The starting design was a 118-residue nanobody (VHH) directed against a bacterial PadR family transcriptional regulator. It sat with CDR1 and CDR3 against a site formed by target helices and a short loop.

Target sequence: MNRIRKSSKQTISVLKALLNDYPDWSYGYELSKQAELKSGTLYPILMRLSDRDYLDSKWEESPEAGRPPRHMYRLSTSGLRFAEEQIETSNAAKHAASFSTAGKQA

Starting design: EVQLVESGGGLVQAGGSLRLSCAASGFLFRYANMGWYRQAPGKQRVVVASIKLDGKTSYPDSVKGRFTISRDNAKNTVYLQMNSLKPEDTAVYYCAKERIGSRSANHWGQGTQVTVSS

Computed backbone of the complex, before any changes:
């Protein structure tokens, strides 16, 4: 069991992007652009979130002619709680580091 | 269910000011990008202000310097302060929830009428 770890900065960026559009569905390319992650980094993160039941996915219902349908993603209910918790934990760590740095700079 | 409810519209003399409010519910407001759009009769709905979750704002040149968007995450509310109003600002103003990476909106309020008389 390799869970119960703080999410990476890259995973946090993906969670923020999914929260931004929630409750709407997001395309992978939108998530890639917003999180500033390449497909090779993004999709393993999405797969891990899905494996933990934090992410729902579906196919685009009416793709443009001549194009294959694309996957769309959205946080599940448990994924929402996970995302908020992880972002809050990340903000607390950044907040503590920011105070320490600001104190030194002043 | 995403709900956006605008208020504060009305009739105002040219050169005057109005402040619009939008109460939001049904989503995680503090993580959302929000905007104000307007639609004059027979025209397309266009963006007049956007505000990101981090507080960064943007405006088209037509309203830059006159309109200010702001948000209060504690009240789940977004505002539009409109100063130096002109008759061409007459429109129905809509609060909107914007998609990531664009000023494209997919949820709208009912709109509030702003009429600027000369």
């Amino acid at each position: 069991m390799n869970r119960i770890r703080k999410s990476s900065k890259q995973t946090i960026s993906v969670l923020k992007a999914l929260l931004n559009d929630y409750p709407d569905w997001s395309y992978g390319y939108e998530l890639s652009k917003q999180a500033e992650l390449k497909s090779g980094t993004l999709y393993p993160i999405l797969m891990r979130l899905s494996d933990r039941d934090y992410l729902d996915s579906k196919w685009e219902e009416s793709p443009e002619a001549g194009r294959p349908p694309r996957h769309m993603y959205r946080l599940s209910t448990s994924g929402l709680r996970f995302a908020e918790e992880q972002i809050e934990t990340s903000n607390a760590a950044k907040h503590a580091a920011s105070f320490s740095t600001a104190g030194k700079q002043a | 269910e995403v709900q956006l409810v605008e208020s504060g519209g009305g009739l105002v003399q040219a050169g005057g000011s109005l402040r619009l409010s939008c109460a939001a519910s049904g989503f995680l407001f503090r993580y959302a990008n929000m905007g104000w759009y307007r639609q004059a009769p027979g025209k397309q709905r266009v963006v007049v202000a956007s505000i990101k979750l981090d507080g960064k704002t943007s405006y088209p040149d037509s309203v830059k310097g006159r309109f200010t968007i702001s948000r209060d995450n504690a009240k789940n509310t977004v505002y539009l302060q409109m100063n130096s109003l002109k008759p061409e600002d007459t429109a129905v103003y809509y609060c909107a929830k914007e998609r990531i990476g664009s000023r494209s909106a997919n949820h709208w309020g009912q709109g509030t009428q702003v009429t600027v008389s000369s």

All structures and binding outcomes described here were predicted computationally, and none was measured. Residues are numbered sequentially along each chain, not by an antibody scheme.

Target Asn20 lay at the centre of the site, hydrogen-bonded to binder Tyr31, Asn33, Lys97 and Ile100. In CDR1, Tyr31 rested against target Leu19 and Ile87, and Arg30 formed a salt bridge with target Glu88. In CDR3, Arg99 paired with target Asp21 and Glu30, while Asn106 and His107 hydrogen-bonded to Asp24 in the target loop.

## Mutant 1: p.Tyr31Arg

The predicted result of p.Tyr31Arg was far poorer binding than that of the starting design. The tyrosine had covered target Leu19 and Ile87, a hydrophobic patch probably ill suited to a charged group, and the arginine mutant could not be placed reliably.

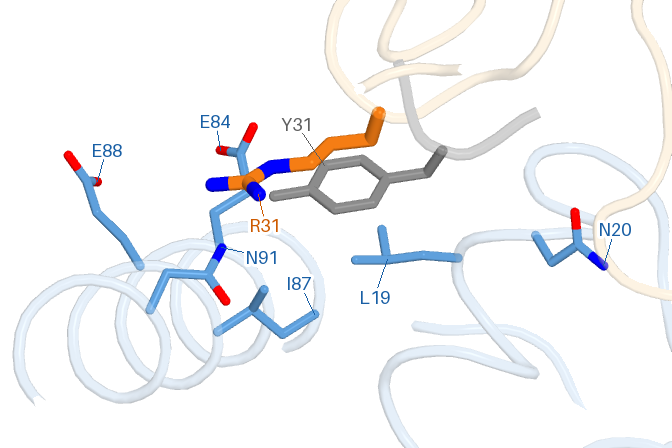
Close-up of p.Tyr31Arg, with the old side chain in gray, the new in orange and target residues, including Leu19 and Ile87, in blue. Throughout, dashed lines are the polar contacts of just the one model drawn; the description keeps to bonds found in a majority of the models.

## Mutant 2: p.Ser104Ile

In CDR3, p.Ser104Ile was computed to be roughly binding-neutral. Neither residue made a lasting contact with the target, so the added hydrophobic surface apparently had nothing to bury against. Serine was retained.

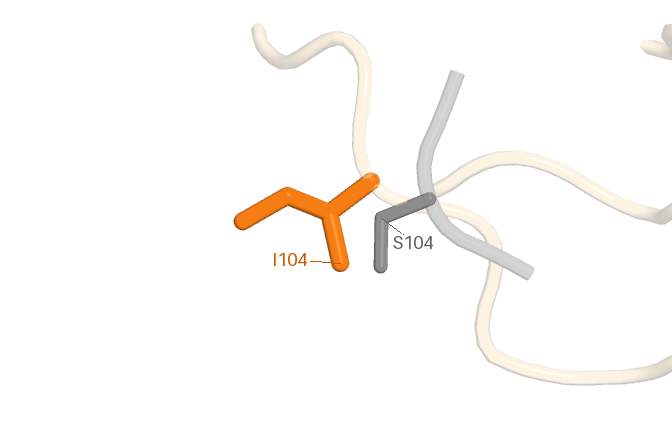
Close-up of p.Ser104Ile, with no target residue near enough to draw.

## Mutant 3: p.Asn33Gln

The p.Asn33Gln mutant was expected to bind more strongly than the starting design and became the best design so far. This CDR1 position still hydrogen-bonded to target Asn20, now through its backbone. Binder Leu28 gained packing against target Tyr22, and the backbones of binder Glu98 and Ile100 bonded to target Asn20 and Gln34, respectively. In exchange, binder Tyr31 and Ile100 lost their backbone bonds to target Asn20, and binder Arg99 its bond to the target Trp25 backbone. The benefit may have come from this wider rearrangement.

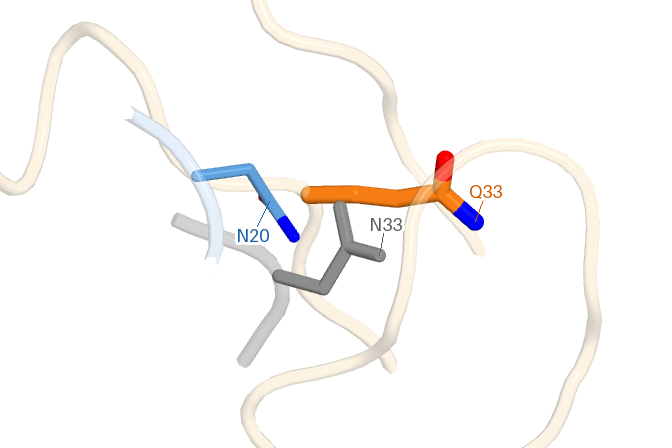
Close-up of p.Asn33Gln beside target Asn20.

## Mutant 4: p.Tyr31Met

For p.Tyr31Met, the prediction was much poorer binding than that of the best design so far. Methionine kept the packing against target Leu19 and Glu84 and added Ile87, while binder Arg30 gained a salt bridge to target Glu84. These contacts seemingly could not replace the aromatic ring or its hydroxyl's hydrogen bond to target Glu88.

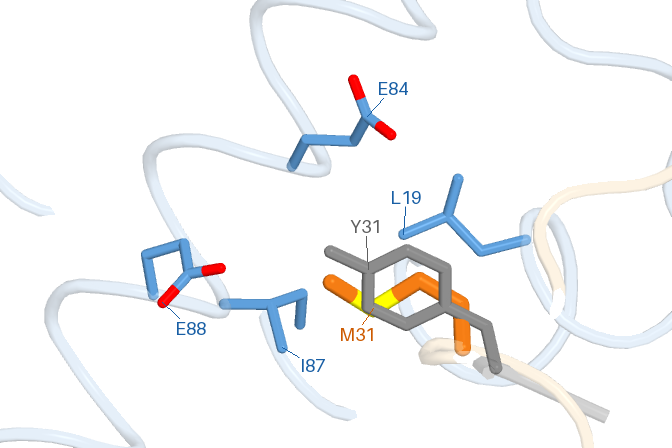
Close-up of p.Tyr31Met with target Leu19, Glu84, Ile87 and Glu88.

## Mutant 5: p.Phe27Trp

The CDR1 mutation p.Phe27Trp was a large loss for predicted binding. Phenylalanine had only grazed target Tyr22 and Pro23, yet tryptophan left no dependable binding mode. Such slight contacts did not explain the loss, and the phenyl ring may instead have supported the shape of CDR1.

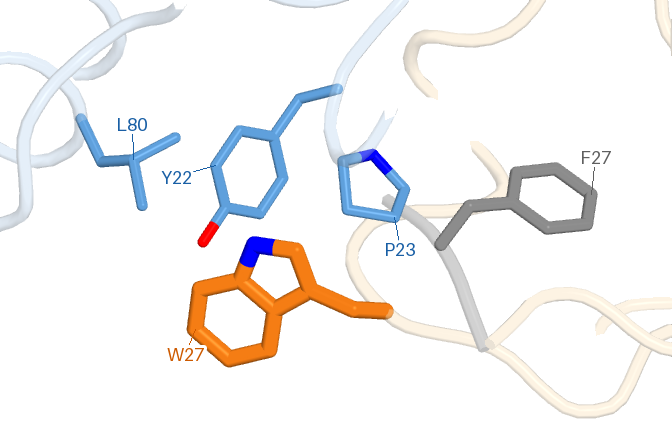
The p.Phe27Trp mutant laid onto the earlier design's pose, near target Tyr22, Pro23 and Leu80.

## Mutant 6: p.Tyr31His

The p.Tyr31His mutant was expected to bind far more weakly than the best design so far. Tyrosine had lain against target Leu19 and Glu84 and bonded to Glu88, whereas histidine gave no well-defined complex. A smaller, more polar aromatic ring was apparently insufficient.

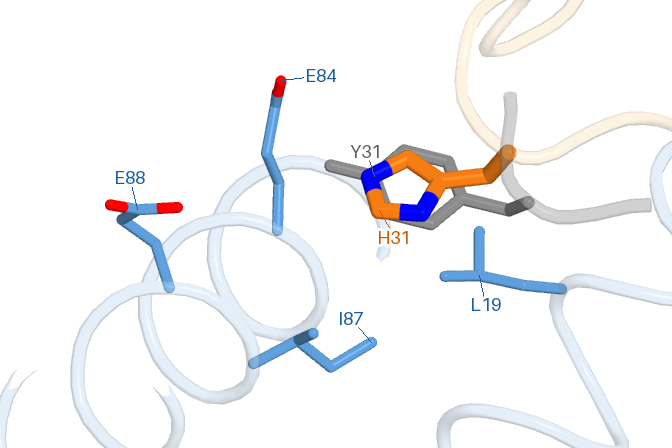
Close-up of p.Tyr31His with target Leu19, Glu84, Ile87 and Glu88.

## Mutant 7: p.Ile100His

On balance, p.Ile100His left modelled binding about the same and was not kept. Like isoleucine, histidine lay against target Lys16, Asn20 and Gln34, and it also reached Ala17. Its backbone hydrogen bond moved from target Gln34 to Asp21, and binder Leu28 lost its packing with target Tyr22. Gains and losses plausibly cancelled.

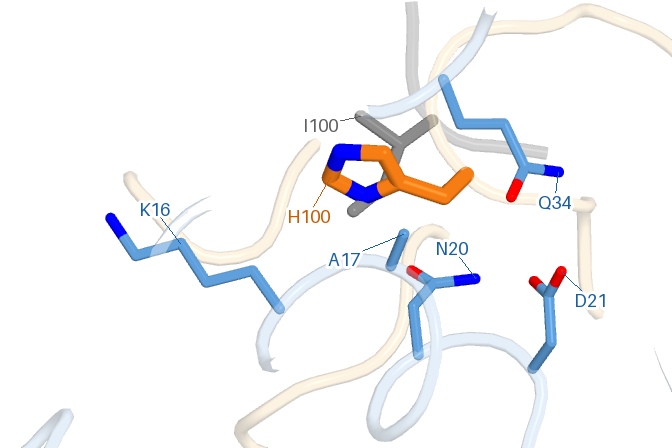
Close-up of p.Ile100His with target Lys16, Ala17, Asn20, Asp21 and Gln34.

## Mutant 8: p.Lys97Tyr

In CDR3, p.Lys97Tyr was a heavy loss for computed binding. Lysine had donated a hydrogen bond to the backbone of target Asn20, and with tyrosine the binder's placement became uncertain. A rigid, bulky ring may not have fitted so near the target backbone.

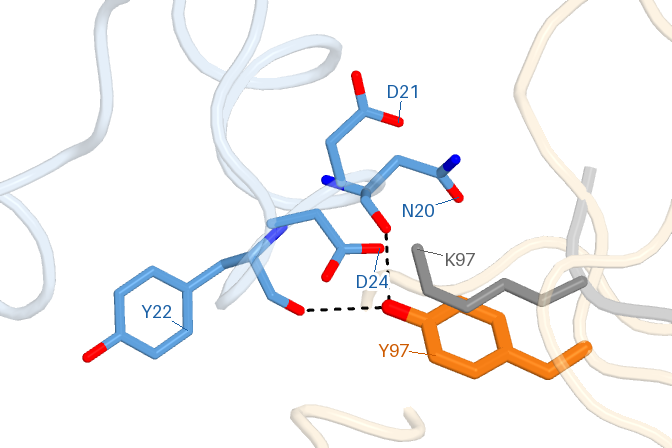
Close-up of p.Lys97Tyr with target Asn20, Asp21, Tyr22 and Asp24.

## Mutant 9: p.Phe27Lys

The p.Phe27Lys mutant was predicted to bind much more weakly than the best design so far. No reliable complex emerged, although phenylalanine had scarcely met target Tyr22 and Pro23. That both a larger ring and a charged chain fared badly suggested a structural role for binder Phe27.

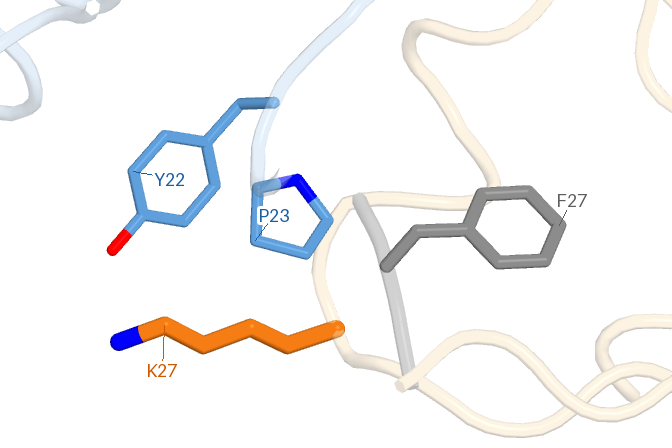
The p.Phe27Lys mutant laid onto the earlier design's pose, near target Tyr22 and Pro23.

## Mutant 10: p.Glu98Gln

The computed result of p.Glu98Gln was improved binding, and it was carried forward with p.Asn33Gln. Both residues bonded to target Asn20 through the CDR3 backbone, so the contacts did not explain the gain. Removing a negative charge may have helped at a site bearing target Asp21, Asp24 and Glu30.

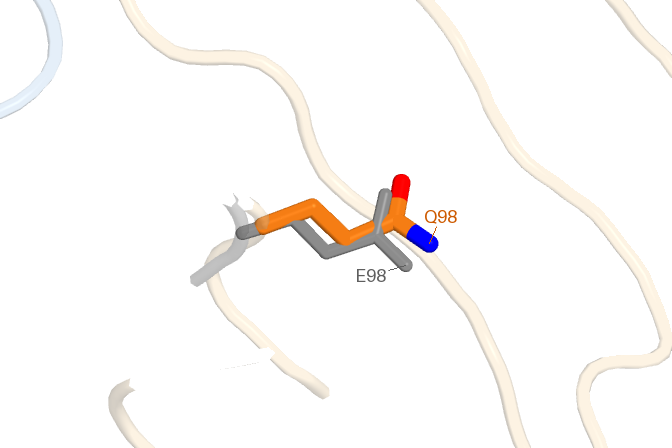
Close-up of p.Glu98Gln, with no target residue near enough to draw.

## Mutant 11: p.His107Asn

The mutation p.His107Asn was a loss for predicted binding. Histidine, late in CDR3, had both leaned on and hydrogen-bonded to target Asp24, which asparagine only brushed. The smaller amide probably lacked the necessary reach.

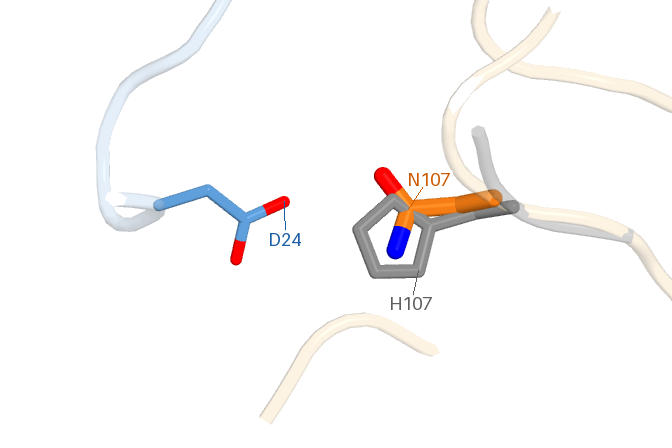
Close-up of p.His107Asn beside target Asp24.

## Mutant 12: p.Arg99Ser

The p.Arg99Ser mutant was expected to bind far more weakly than the best design so far. Arginine had formed a salt bridge with target Glu30 and lain along Gln34, whereas serine merely skimmed target Asn20 and Asp21. The binder shifted, its Arg103 meeting target Tyr27 and its Ile100 leaving target Lys16. A large side chain here seemed to steady CDR3.

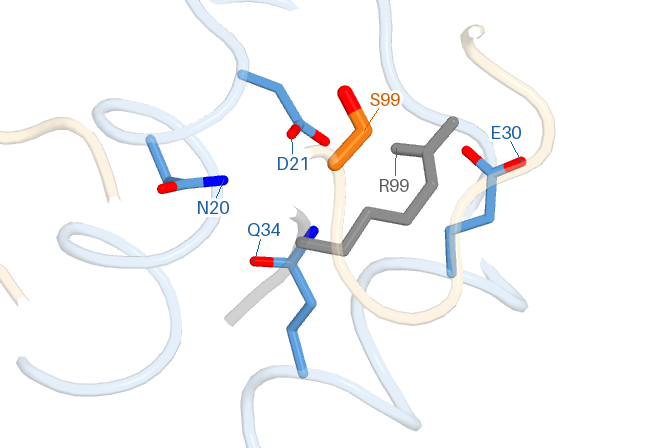
Close-up of p.Arg99Ser with target Asn20, Asp21, Glu30 and Gln34.

## Mutant 13: p.Lys97Asn

Overall, p.Lys97Asn left predicted binding essentially unaffected, and lysine was retained. Asparagine replaced the bond to the target Asn20 backbone with its own bond to that residue. Binder Asn106 gained a hydrogen bond to target Asp21, while binder Ile100 lost its backbone bond to target Gln34. Positive charge thus appeared dispensable here.

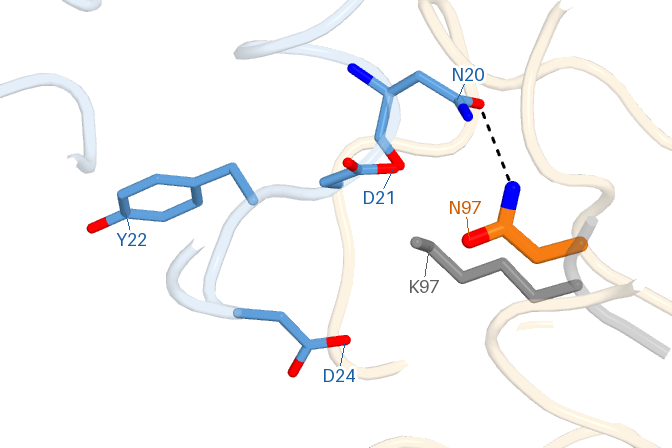
Close-up of p.Lys97Asn with target Asn20, Asp21, Tyr22 and Asp24.

## Mutant 14: p.Ala32Ile

In CDR1, p.Ala32Ile was a large loss for modelled binding. Alanine had made only glancing contact with target Asn20, and the mutant had no trustworthy placement. A branched side chain may have crowded the loop between binder Tyr31 and Gln33.

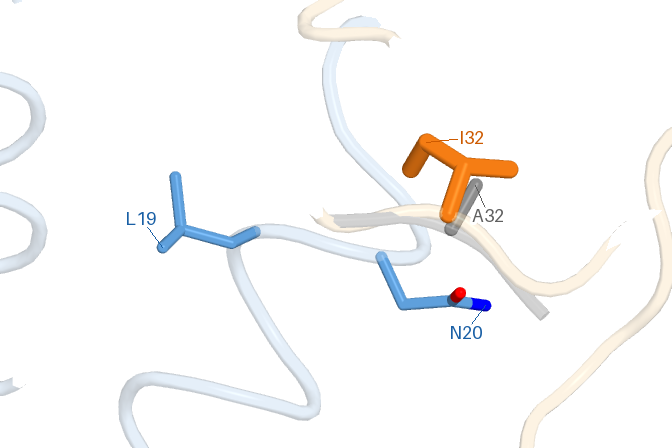
Close-up of p.Ala32Ile with target Leu19 and Asn20.

## Mutant 15: p.Gln33Ser

The p.Gln33Ser mutant was predicted to bind more weakly than the best design so far. The backbone hydrogen bond to target Asn20 persisted, so the contacts offered no explanation. Glutamine had now outperformed both asparagine and serine, suggesting that length mattered.

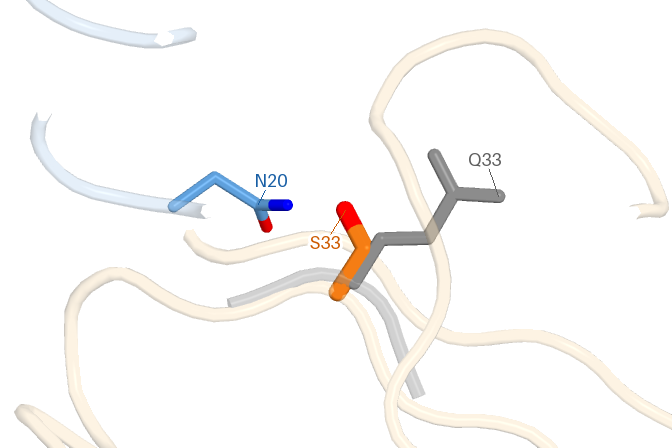
Close-up of p.Gln33Ser beside target Asn20.

## Mutant 16: p.Arg99Asn

For p.Arg99Asn, the computed outcome was poorer binding. Asparagine still rested against target Gln34 but lost the contact with Glu30. The remaining packing may explain why the loss was milder than with serine.

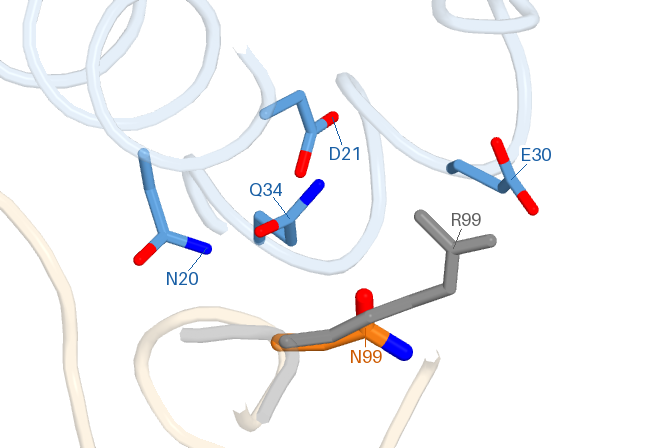
Close-up of p.Arg99Asn with target Asn20, Asp21, Glu30 and Gln34.

## Mutant 17: p.Tyr31Lys

The mutation p.Tyr31Lys was a severe loss for predicted binding. Tyrosine had covered target Leu19, Glu84 and Ile87, and lysine yielded no convincing complex. As with arginine, a positive charge near the target's glutamates seemed no substitute for the ring.

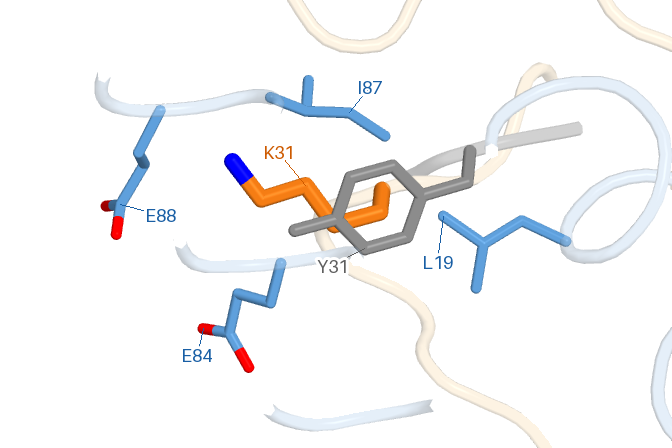
Close-up of p.Tyr31Lys with target Leu19, Glu84, Ile87 and Glu88.

## Mutant 18: p.Arg99Tyr

The p.Arg99Tyr mutant was expected to bind more strongly than the best design so far and replaced it. Tyrosine packed against target Glu30 and Gln34, although the salt bridge to Glu30 was lost, as was that between binder Arg30 and target Glu88. Taken with serine and asparagine, this suggested that spanning Glu30 and Gln34 mattered more than charge.

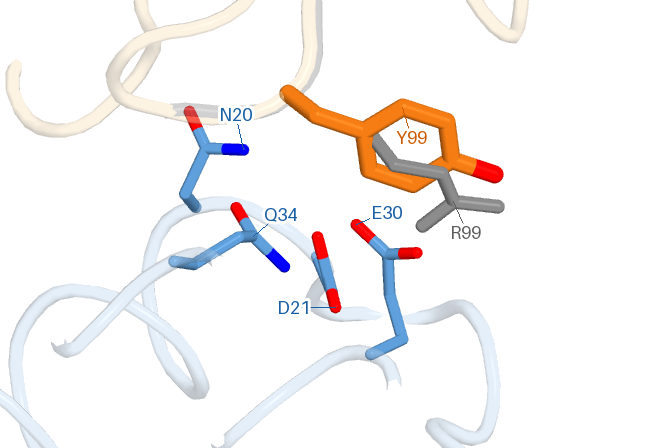
Close-up of p.Arg99Tyr with target Asn20, Asp21, Glu30 and Gln34.

## The final design and the target's preferences

The best design overall was p.Asn33Gln + p.Glu98Gln + p.Arg99Tyr. Its interface was modelled with confidence, and its predicted binding was far better than that of the starting design.

Final design: EVQLVESGGGLVQAGGSLRLSCAASGFLFRYAQMGWYRQAPGKQRVVVASIKLDGKTSYPDSVKGRFTISRDNAKNTVYLQMNSLKPEDTAVYYCAKQYIGSRSANHWGQGTQVTVSS

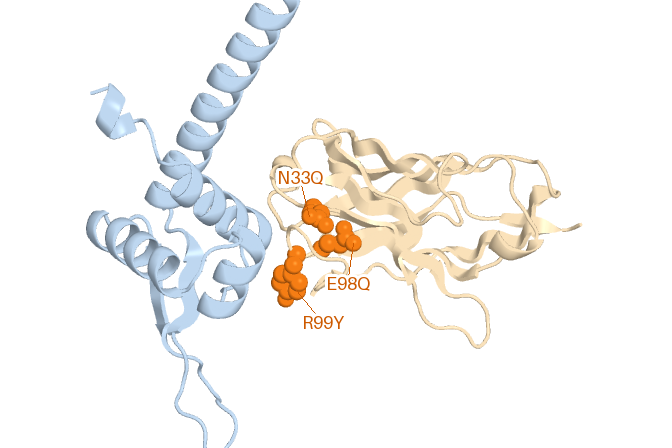
The final complex, with the target in pale blue, the binder in pale orange and side chains that differ from the start as orange spheres.

The predictions favored a binder that surrounded target Asn20 with hydrogen bonds, from the backbones of binder residues 33 and 98 and from lysine or asparagine at 97. Glutamine was preferred at both 33 and 98. Around this polar centre they favored broad packing: binder Tyr31 over target Leu19, Glu84 and Ile87, and a large residue at 99, tyrosine best among those tried, across target Glu30 and Gln34. Isoleucine or histidine served at binder position 100 against target Lys16, Asn20 and Gln34, and binder His107 was preferred for holding target Asp24.

Within the binder, the predictions disfavored replacing Tyr31, shortening residues 33, 99 or 107, and adding bulk at 32 or 97. They also favored preserving Phe27, which, like Ala32, appeared to matter far more than its slight contact with the target implied.